A tryptophan on a helix, with its broad indole ring, is the most distinctive residue of this site on the CdiA-CT RNase A domain-containing protein from the bacterium Pantoea. The binder is a nanobody (VHH) of 124 residues. All structures here are models, so every effect on binding is a prediction rather than a measurement.

Target sequence, possibly a single domain of the protein: MARPPNAISSFTNIDMAEKSVSDAIKVNKEWIKIWAASRPGHNLNIKYDTGKAIGYSLFRGSQKLTPATKVKVVLKYELYNGKPYYILTAFPEV

Starting nanobody: DVQLVESGGGLVHPGGSLRLSCAASGRTSRVLIMGWFRQAPGKDREFVAAIFWKSTLTYYADSVQGRFTISRDNDKNSVYLQMNSLKPEDTAVYYCAAGKSVGDLEDEKYYSYWGRGTQVTVSS

This is the structural model for those sequences.
């Protein structure tokens, strides 16, 4: 069932975004490799808990920012120039 | 084309242990992932654990991390779930599942083959 997003989130800065996304991909590299090798018709959602605040979320109905320590990365399969996927989007999660 | 048969369920006291087995047969050569899901009465079926067929990579639901261990024996086309420190909330029908594709490991839609389930009851 689709519904409006429960929260809006943002990374604290671009350095934290780049580091957390890179780490999420590195930690999940075997999962990503197996997923891409199946020539999937669906995106892959990977998660990584950095253990530190890398961004924040503003939940629906709240005026207070909640620190986020997790990053979610969405990969899209698309074989182009020998590369099997690209990062479609990434965001912090509580 | 892939058949999965679970065994090893039963009744145990809280704090006890059980080992579930899942035997795979049929056209198993392209299976990429196997896992366990469970369904308690009145609840949606939920992910428990998964193991990749060609690697040692495993993944666990937060609720079972540190208490359950998934393993496999490729010679027997079998997957196991060692369940330790069992709690009443672990009571459920446990289903073995297999997929020839990989997506979000906790999303049952990526697992195309399912066993009939085995009952696990944790009660005083």
């Amino acid at each position: 069932m689709a519904r409006p997003p429960n929260a809006i989130s943002s990374f604290t800065n671009i350095d934290m975004a780049e580091k957390s996304v890179s780490d999420a991909i590195k930690v999940n590299k075997e999962w990503i490799k197996i997923w891409a090798a199946s020539r999937p018709g669906h995106n892959l959602n990977i998660k990584y808990d950095t253990g530190k605040a890398i961004g924040y979320s503003l939940f629906r109905g709240s005026q207070k920012l909640t620190p986020a320590t997790k990053v979610k990365v969405v990969l899209k399969y698309e074989l182009y120039n020998g590369k099997p996927y690209y990062i479609l989007t990434a965001f912090p999660e509580v | 084309d892939v058949q999965l048969v679970e065994s090893g369920g039963g009744l145990v006291h809280p704090g006890g242990s059980l080992r579930l087995s899942c035997a795979a047969s049929g056209r198993t050569s392209r299976v990429l992932i196997m896992g366990w899901f469970r369904q308690a009465p009145g609840k949606d079926r939920e992910f428990v654990a998964a193991i990749f067929w060609k690697s040692t990579l495993t993944y666990y639901a937060d609720s079972v991390q540190g208490r359950f261990t998934i393993s496999r024996d490729n010679d027997k086309n079998s997957v196991y779930l060692q369940m330790n420190s069992l709690k009443p909330e672990d009571t459920a029908v446990y289903y073995c599942a297999a997929g020839k594709s990989v997506g979000d490991l906790e999303d049952e839609k990526y697992y195309s083959y399912w066993g009939r389930g085995t009952q696990v009851t944790v009660s005083s």

Numbering runs sequentially along each chain and follows no antibody scheme. In the starting model, the binder's CDR2 meets a target helix: Phe52 lies against Trp31 and Ile34, Leu57 lies against Glu30 and Trp31, and Ser55 hydrogen-bonds to Glu30. In CDR3, Val102 touches the target's Trp35 and makes a backbone hydrogen bond to its loop residue His42. The binder's Gly103 makes a backbone hydrogen bond to Trp31, Leu105 leans on that same tryptophan, and Tyr110 rests against His42. This design is the first running best, and every edit is to the binder.

## Variant 1: Gly103 and Leu105

Predicted affinity following p.Gly103Phe and p.Leu105Phe turns out lower. Both CDR3 residues originally meet the target's Trp31, the glycine through its backbone and the leucine through its side chain. With the phenylalanines, the nanobody cannot be placed reliably. Two added rings may crowd a loop that runs close to the target, though the pair does not reveal which edit matters.

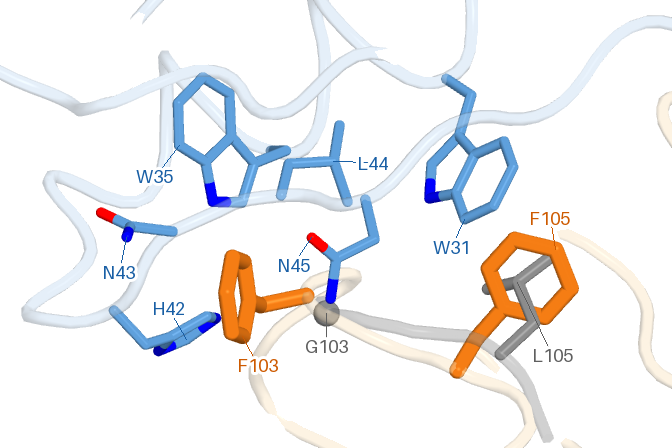
The p.Gly103Phe and p.Leu105Phe variant laid onto the earlier pose near target Trp31, Trp35 and His42 to Asn45, with old side chains gray, new ones orange and target residues blue. The close-ups each come from a single predicted structure, whose polar contacts are dashed; only those that persist from model to model count as bonds in the text.

## Variant 2: Leu32

When p.Leu32Ile is introduced into the running best, predicted binding holds about steady. Leu32, in CDR1, only grazes the target's Ser38, and isoleucine keeps its size and hydrophobicity. The variant's pose is uncertain, so its contacts cannot explain the tie. Leucine stays.

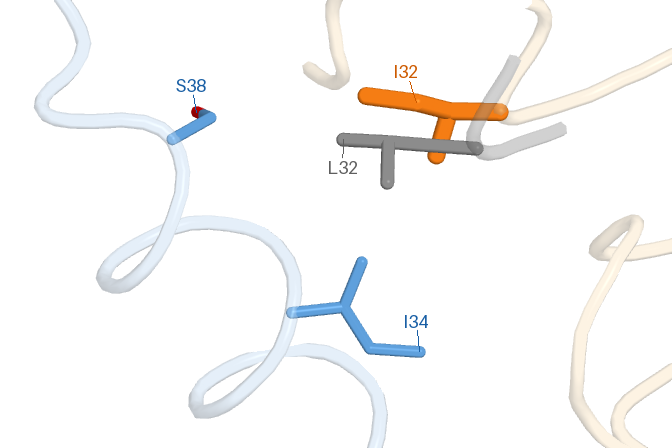
The p.Leu32Ile edit beside target Ile34 and Ser38.

## Variant 3: Tyr110

The sequence containing p.Tyr110Gln is predicted to bind more loosely. Tyr110 sets an aromatic ring against the target's His42, whereas the glutamine variant has no dependable pose. A flexible amide is plausibly a poorer partner for the flat imidazole.

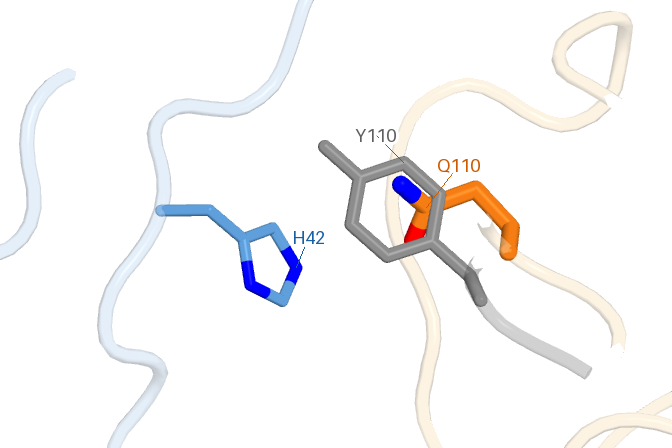
The p.Tyr110Gln edit beside target His42.

## Variant 4: Val102

Against the running best, the p.Val102Glu variant loses on predicted affinity. Val102 touches the target's Trp35 while its backbone hydrogen-bonds to His42, and with glutamate no convincing arrangement emerges. The backbone could in principle still make that bond, so the likelier problem is a charged side chain where a compact hydrophobic one meets an indole.

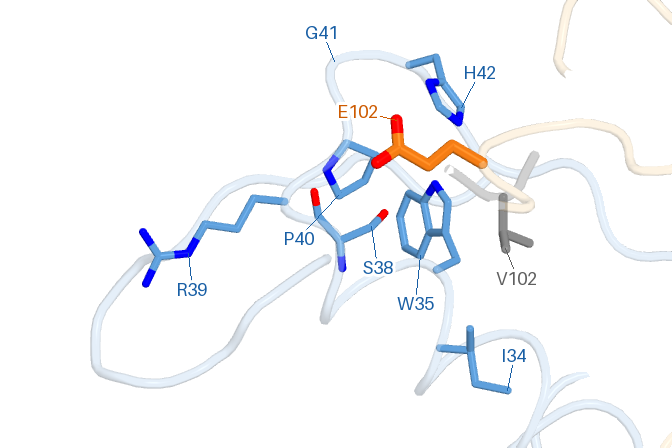
The p.Val102Glu variant laid onto the earlier pose, near target Ile34, Trp35 and Ser38 to His42.

## Variant 5: Phe52

The edit p.Phe52Trp appears detrimental to predicted binding. Phe52 of CDR2 fits against the target's Trp31 and Ile34, and the tryptophan version leaves the docking unresolved. Since the residue remains aromatic, size is the natural suspect: a fused double ring may need more room than the helix offers here.

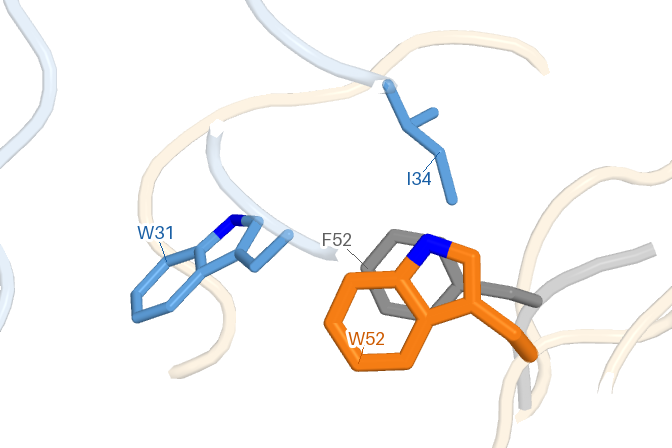
The p.Phe52Trp edit beside target Trp31 and Ile34.

## Variant 6: Phe52 and Gly103

Computed affinity following p.Phe52Tyr and p.Gly103Ala turns out essentially unchanged. Tyr52 keeps the contacts with the target's Trp31 and Ile34. Ala103 lacks the glycine's hydrogen bond to Trp31 and only brushes the target from His42 to Asn45.

The pose shifts as well. The binder's Ile33 and Val102 reach Trp31 and its Asp104 reaches Asn45, while the Ser55 bond to Glu30 and the Tyr110 contact with His42 disappear. Gains and losses may roughly cancel. Neither edit is carried forward.

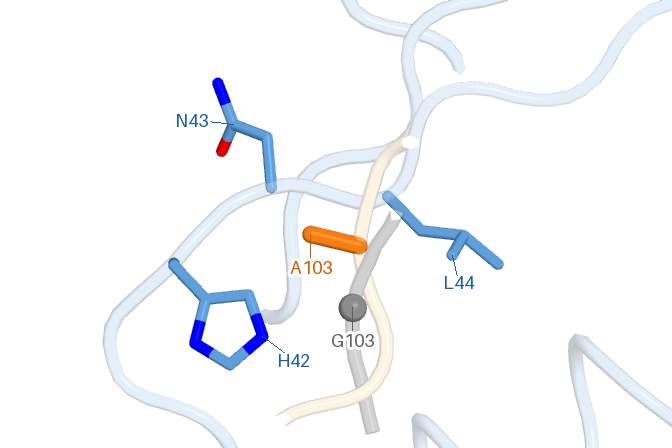
The p.Gly103Ala edit beside target His42, Asn43 and Leu44.

## Variant 7: Tyr110

When p.Tyr110Glu is introduced into the running best, modeled binding declines. The ring that lies against the target's His42 is gone, and no trustworthy pose results. A carboxylate can pair with a protonated histidine, but nothing suggests that it does here. As neutral glutamine also does poorly, the missing ring is a simpler explanation than the charge.

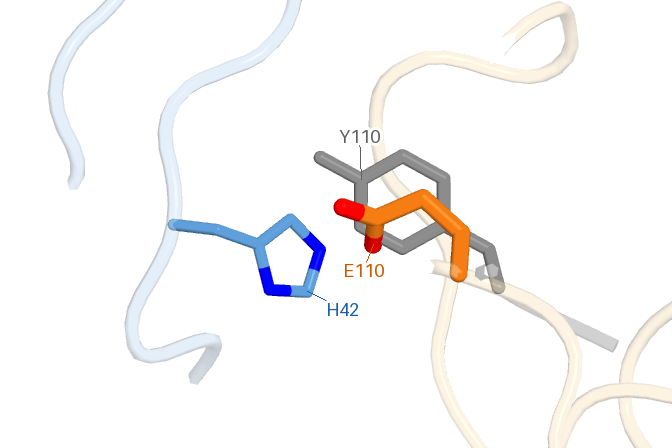
The p.Tyr110Glu edit beside target His42.

## Variant 8: Tyr110

The sequence containing p.Tyr110Ser is expected to hold the target more loosely. Serine keeps a hydroxyl but is probably too short to reach the target's His42 as tyrosine does, and the placement is again doubtful. A hydroxyl alone seems no substitute for the ring.

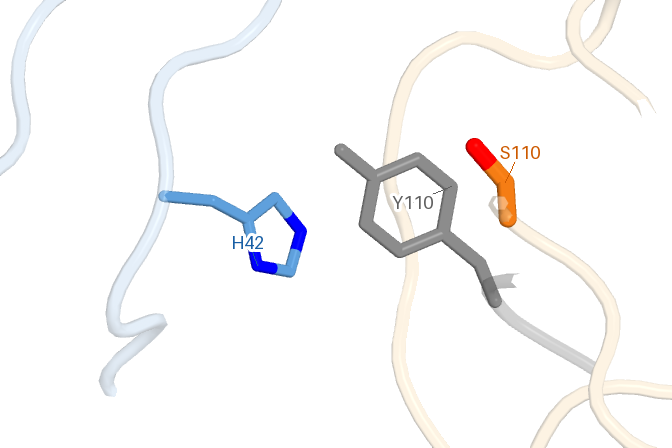
The p.Tyr110Ser edit beside target His42.

## Variant 9: Leu57 and Tyr110

Against the running best, the variant with p.Leu57Phe and p.Tyr110Thr roughly ties on predicted affinity. In CDR2, Phe57 retains leucine's contacts with the target's Glu30 and Trp31 and extends to Asn28. Thr110 gives up His42 and finds no lasting partner. Wider coverage of the helix might offset that loss, but neither edit is tested alone. The starting design remains the running best.

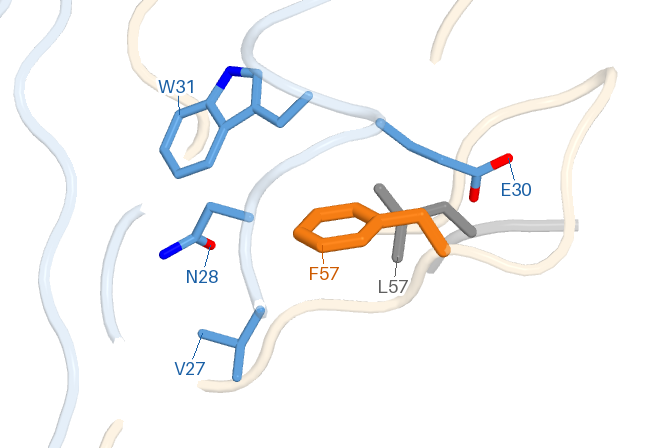
The p.Leu57Phe edit beside target Val27, Asn28, Glu30 and Trp31.

## Variant 10: Phe52

The edit p.Phe52His appears beneficial to predicted binding. His52 touches the target's Trp31 and Ile34 just as phenylalanine does, and the differences lie around it. The binder's Ile33 and Val102 now meet Trp31. Gly103 trades its hydrogen bond to Trp31 for a backbone-to-backbone bond with Asn45, on a target strand, and Ser55 lets go of Glu30.

The smaller, more polar ring may let the neighboring loops settle more closely around Trp31, which would also fit the poor result with tryptophan at position 52. This variant becomes the running best.

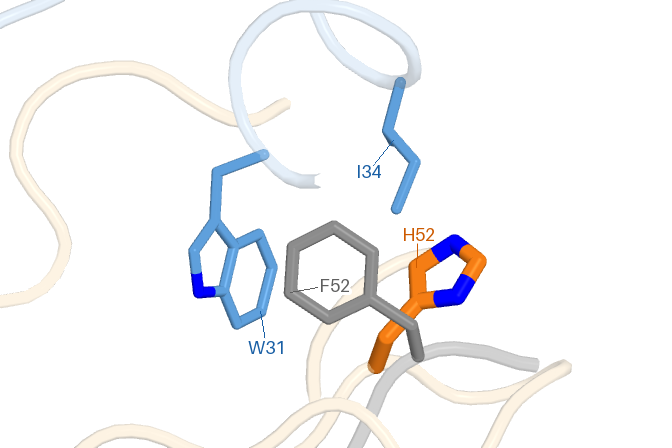
The p.Phe52His edit beside target Trp31 and Ile34.

## Variant 11: Leu105 and Tyr110

Predicted affinity following p.Leu105Glu and p.Tyr110Glu turns out much lower. Leu105 covers part of the target's Trp31 and Tyr110 lies against His42, but the double glutamate cannot be docked with any certainty. Both contacts with target rings are asked of charged groups that are costly to remove from water. Glutamate at 110 is already unfavorable in the starting design, so the share due to position 105 is unclear.

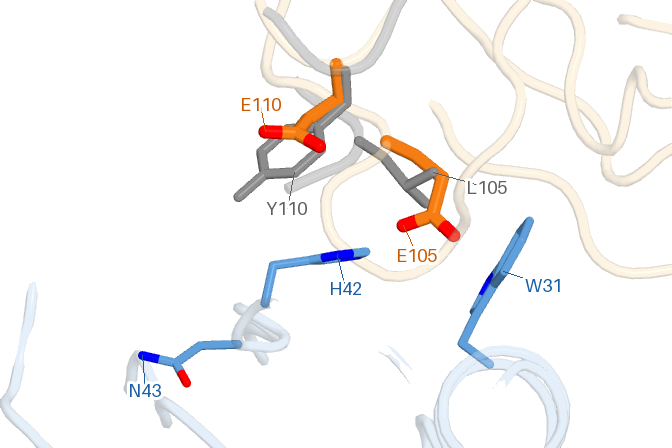
The p.Leu105Glu and p.Tyr110Glu variant laid onto the earlier pose, near target Trp31, His42 and Asn43.

## Variant 12: Gly103 and Leu105

When p.Gly103Ile and p.Leu105Ile are introduced into the running best, predicted binding declines sharply. Beforehand, Gly103 pairs its backbone with the target's Asn45 and Leu105 touches Trp31. Afterward, the pose is unreliable. Isoleucine branches close to the main chain and restricts its shape, which could prevent the close approach that glycine allows. The change at 105 may contribute too.

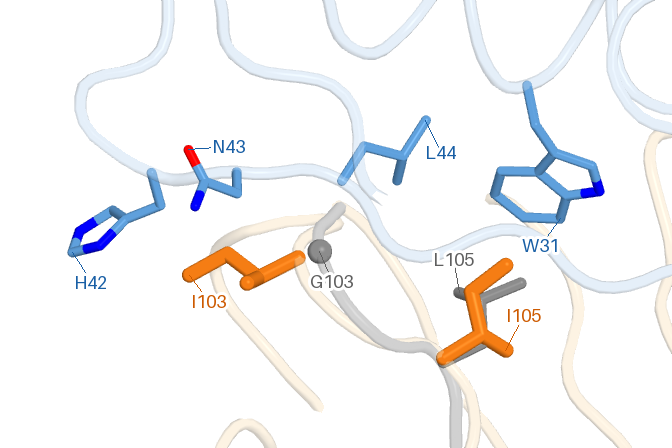
The p.Gly103Ile and p.Leu105Ile edits near target Trp31, His42, Asn43 and Leu44.

## Variant 13: Gly103

The sequence containing p.Gly103Trp is predicted to bind far more loosely. The glycine's backbone bond with the target's Asn45 gives way to a model with no settled placement. This edit isolates position 103 and suggests that a bulky side chain there is enough to disrupt the fit. That reading agrees with the losses in the phenylalanine and isoleucine pairs and with the tie in the pair containing the small alanine.

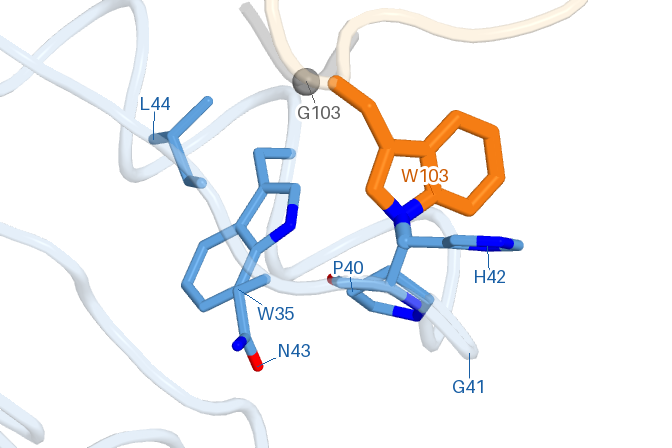
The p.Gly103Trp edit near target Trp35 and Pro40 to Leu44.

## Variant 14: Ile51 and Ser101

Against the running best, the variant with p.Ile51Asn and p.Ser101Tyr loses on computed affinity. Ile51 in CDR2 only skims the target's Trp31, and Ser101 in CDR3 only skims His42. The variant yields no credible pose, and such faint original contacts do not explain the loss. Isoleucine at the start of CDR2 often supports the nanobody's own core, so asparagine might unsettle it, but the tyrosine could equally be responsible.

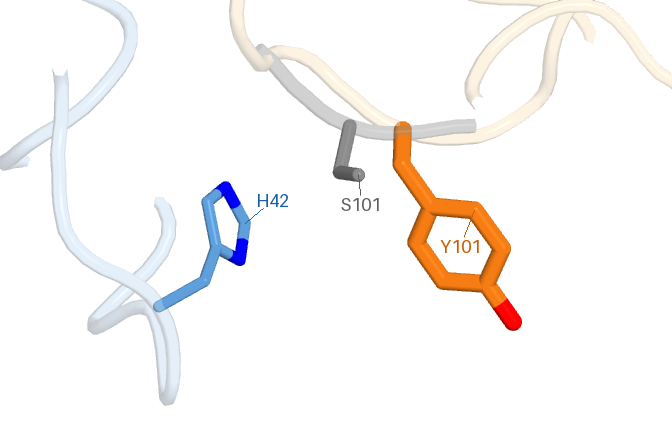
The p.Ser101Tyr edit beside target His42.

## Variant 15: Thr58

The edit p.Thr58Ser appears inconsequential for predicted binding. Both residues make only glancing contact with the target's Trp31, so the methyl group removed from this CDR2 position probably does little at the interface. Threonine stays.

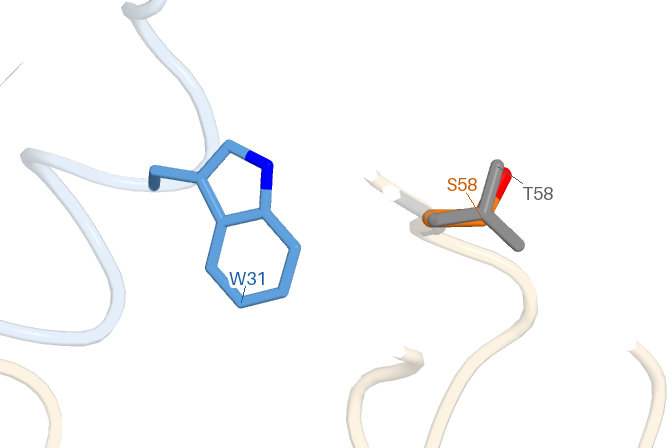
The p.Thr58Ser edit beside target Trp31.

## Variant 16: Ser101

Modeled affinity following p.Ser101His turns out about the same. His101 makes fuller contact with the target's His42 than serine does, but the backbone bond between the binder's Gly103 and the target's Asn45 is lost. The new contact may come at the price of a small disturbance along CDR3. The running best still carries p.Phe52His alone.

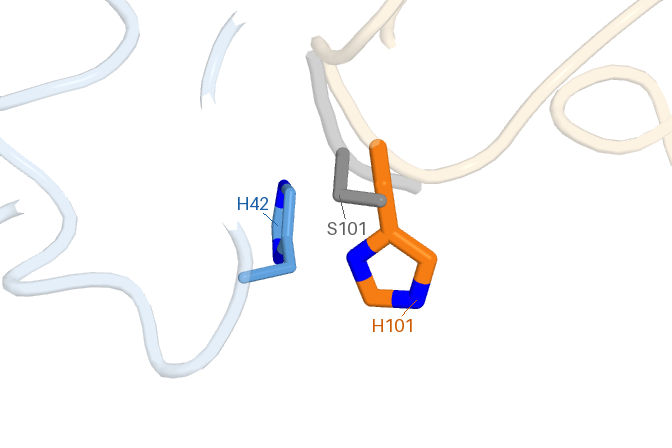
The p.Ser101His edit beside target His42.

## Variant 17: Ser101 and Tyr110

When p.Ser101Lys and p.Tyr110Trp are introduced into the running best, predicted binding improves. Lys101 lies against the target's His42, which serine hardly reaches, and Trp110 maintains the aromatic contact with that histidine. Lysine's flexible hydrocarbon stretch and the wider indole may enclose the imidazole better, although the gain belongs to the pair.

The binder's framework Asp62 also comes near the target's Asp49, a potentially repulsive pairing that does not erase the advantage. Both edits join the running best.

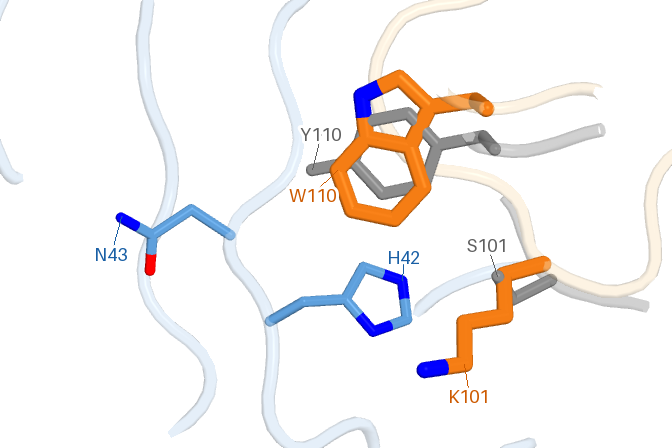
The p.Ser101Lys and p.Tyr110Trp edits beside target His42 and Asn43.

## Variant 18: Ile33

The sequence containing p.Ile33Tyr is predicted to bind more tightly. This CDR1 position touches the target's Trp31 both before and after the edit, and the neighboring binder residue Leu32 gains contact with the target's Ile34. A flat aromatic ring plausibly complements the indole better than a branched aliphatic chain does. The edit is kept.

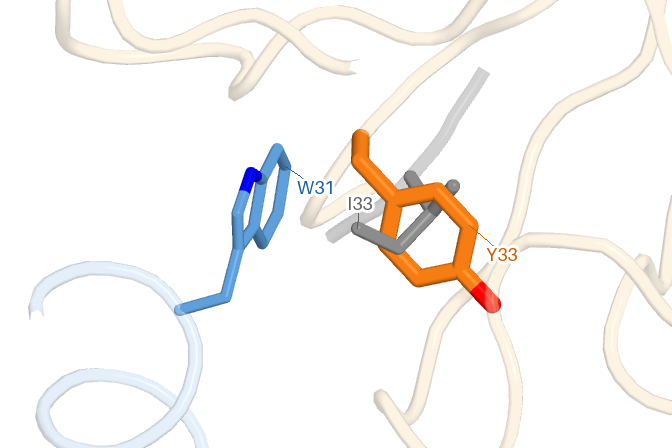
The p.Ile33Tyr edit beside target Trp31.

## The final design

The best design overall carries p.Ile33Tyr, p.Phe52His, p.Ser101Lys and p.Tyr110Trp. It is predicted to bind far better than the starting nanobody, and its interface is modeled with confidence.

Final sequence: DVQLVESGGGLVHPGGSLRLSCAASGRTSRVLYMGWFRQAPGKDREFVAAIHWKSTLTYYADSVQGRFTISRDNDKNSVYLQMNSLKPEDTAVYYCAAGKKVGDLEDEKWYSYWGRGTQVTVSS

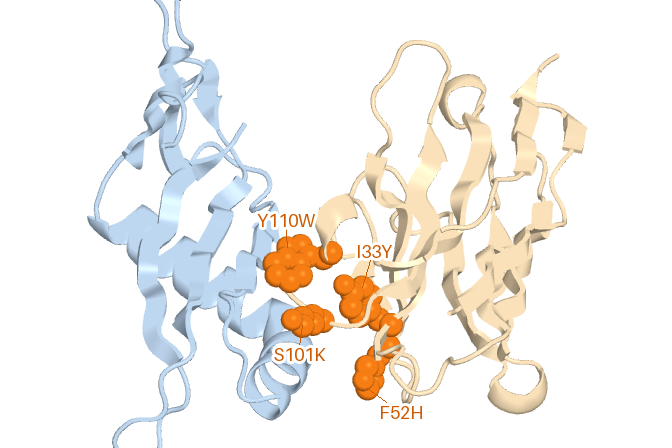
The whole final complex, with the target pale blue, the binder pale orange and the side chains that differ from the start as orange spheres.

## What this target wants

The predictions favor surrounding the target's Trp31 with rings and hydrophobic side chains from all three CDRs. In the final model the binder's Tyr33, His52, Leu57, Tyr59, Val102 and Leu105 all touch it, and Thr58 adds a backbone hydrogen bond. Position 33 does better with tyrosine than with isoleucine. Position 52 does best with the compact histidine, which shares the target's Ile34 with the binder's Leu32.

The target's His42 is the other focus. The models favor an aromatic residue at binder position 110, with Trp110 and Lys101 together the best combination tried. Small, hydrophobic Val102 links the two regions by touching Trp35 and bonding to His42 through its backbone. Glycine is favored at 103, where the main chain pairs with the target's Asn45.

Along the target's strands, the binder's Asp104 touches Asn45 and forms a salt bridge with Lys72, while Glu106 forms one with Lys47. These acidic residues are never edited, so their value is untested, as is the cost of binder Asp62 sitting near target Asp49.

The predictions argue against bulk at 103, tryptophan at 52, glutamate at 102, and exchanging the ring at 110 for a polar or acidic side chain on its own. They favor keeping Leu105 too, with less certainty, because it is only ever changed alongside another residue.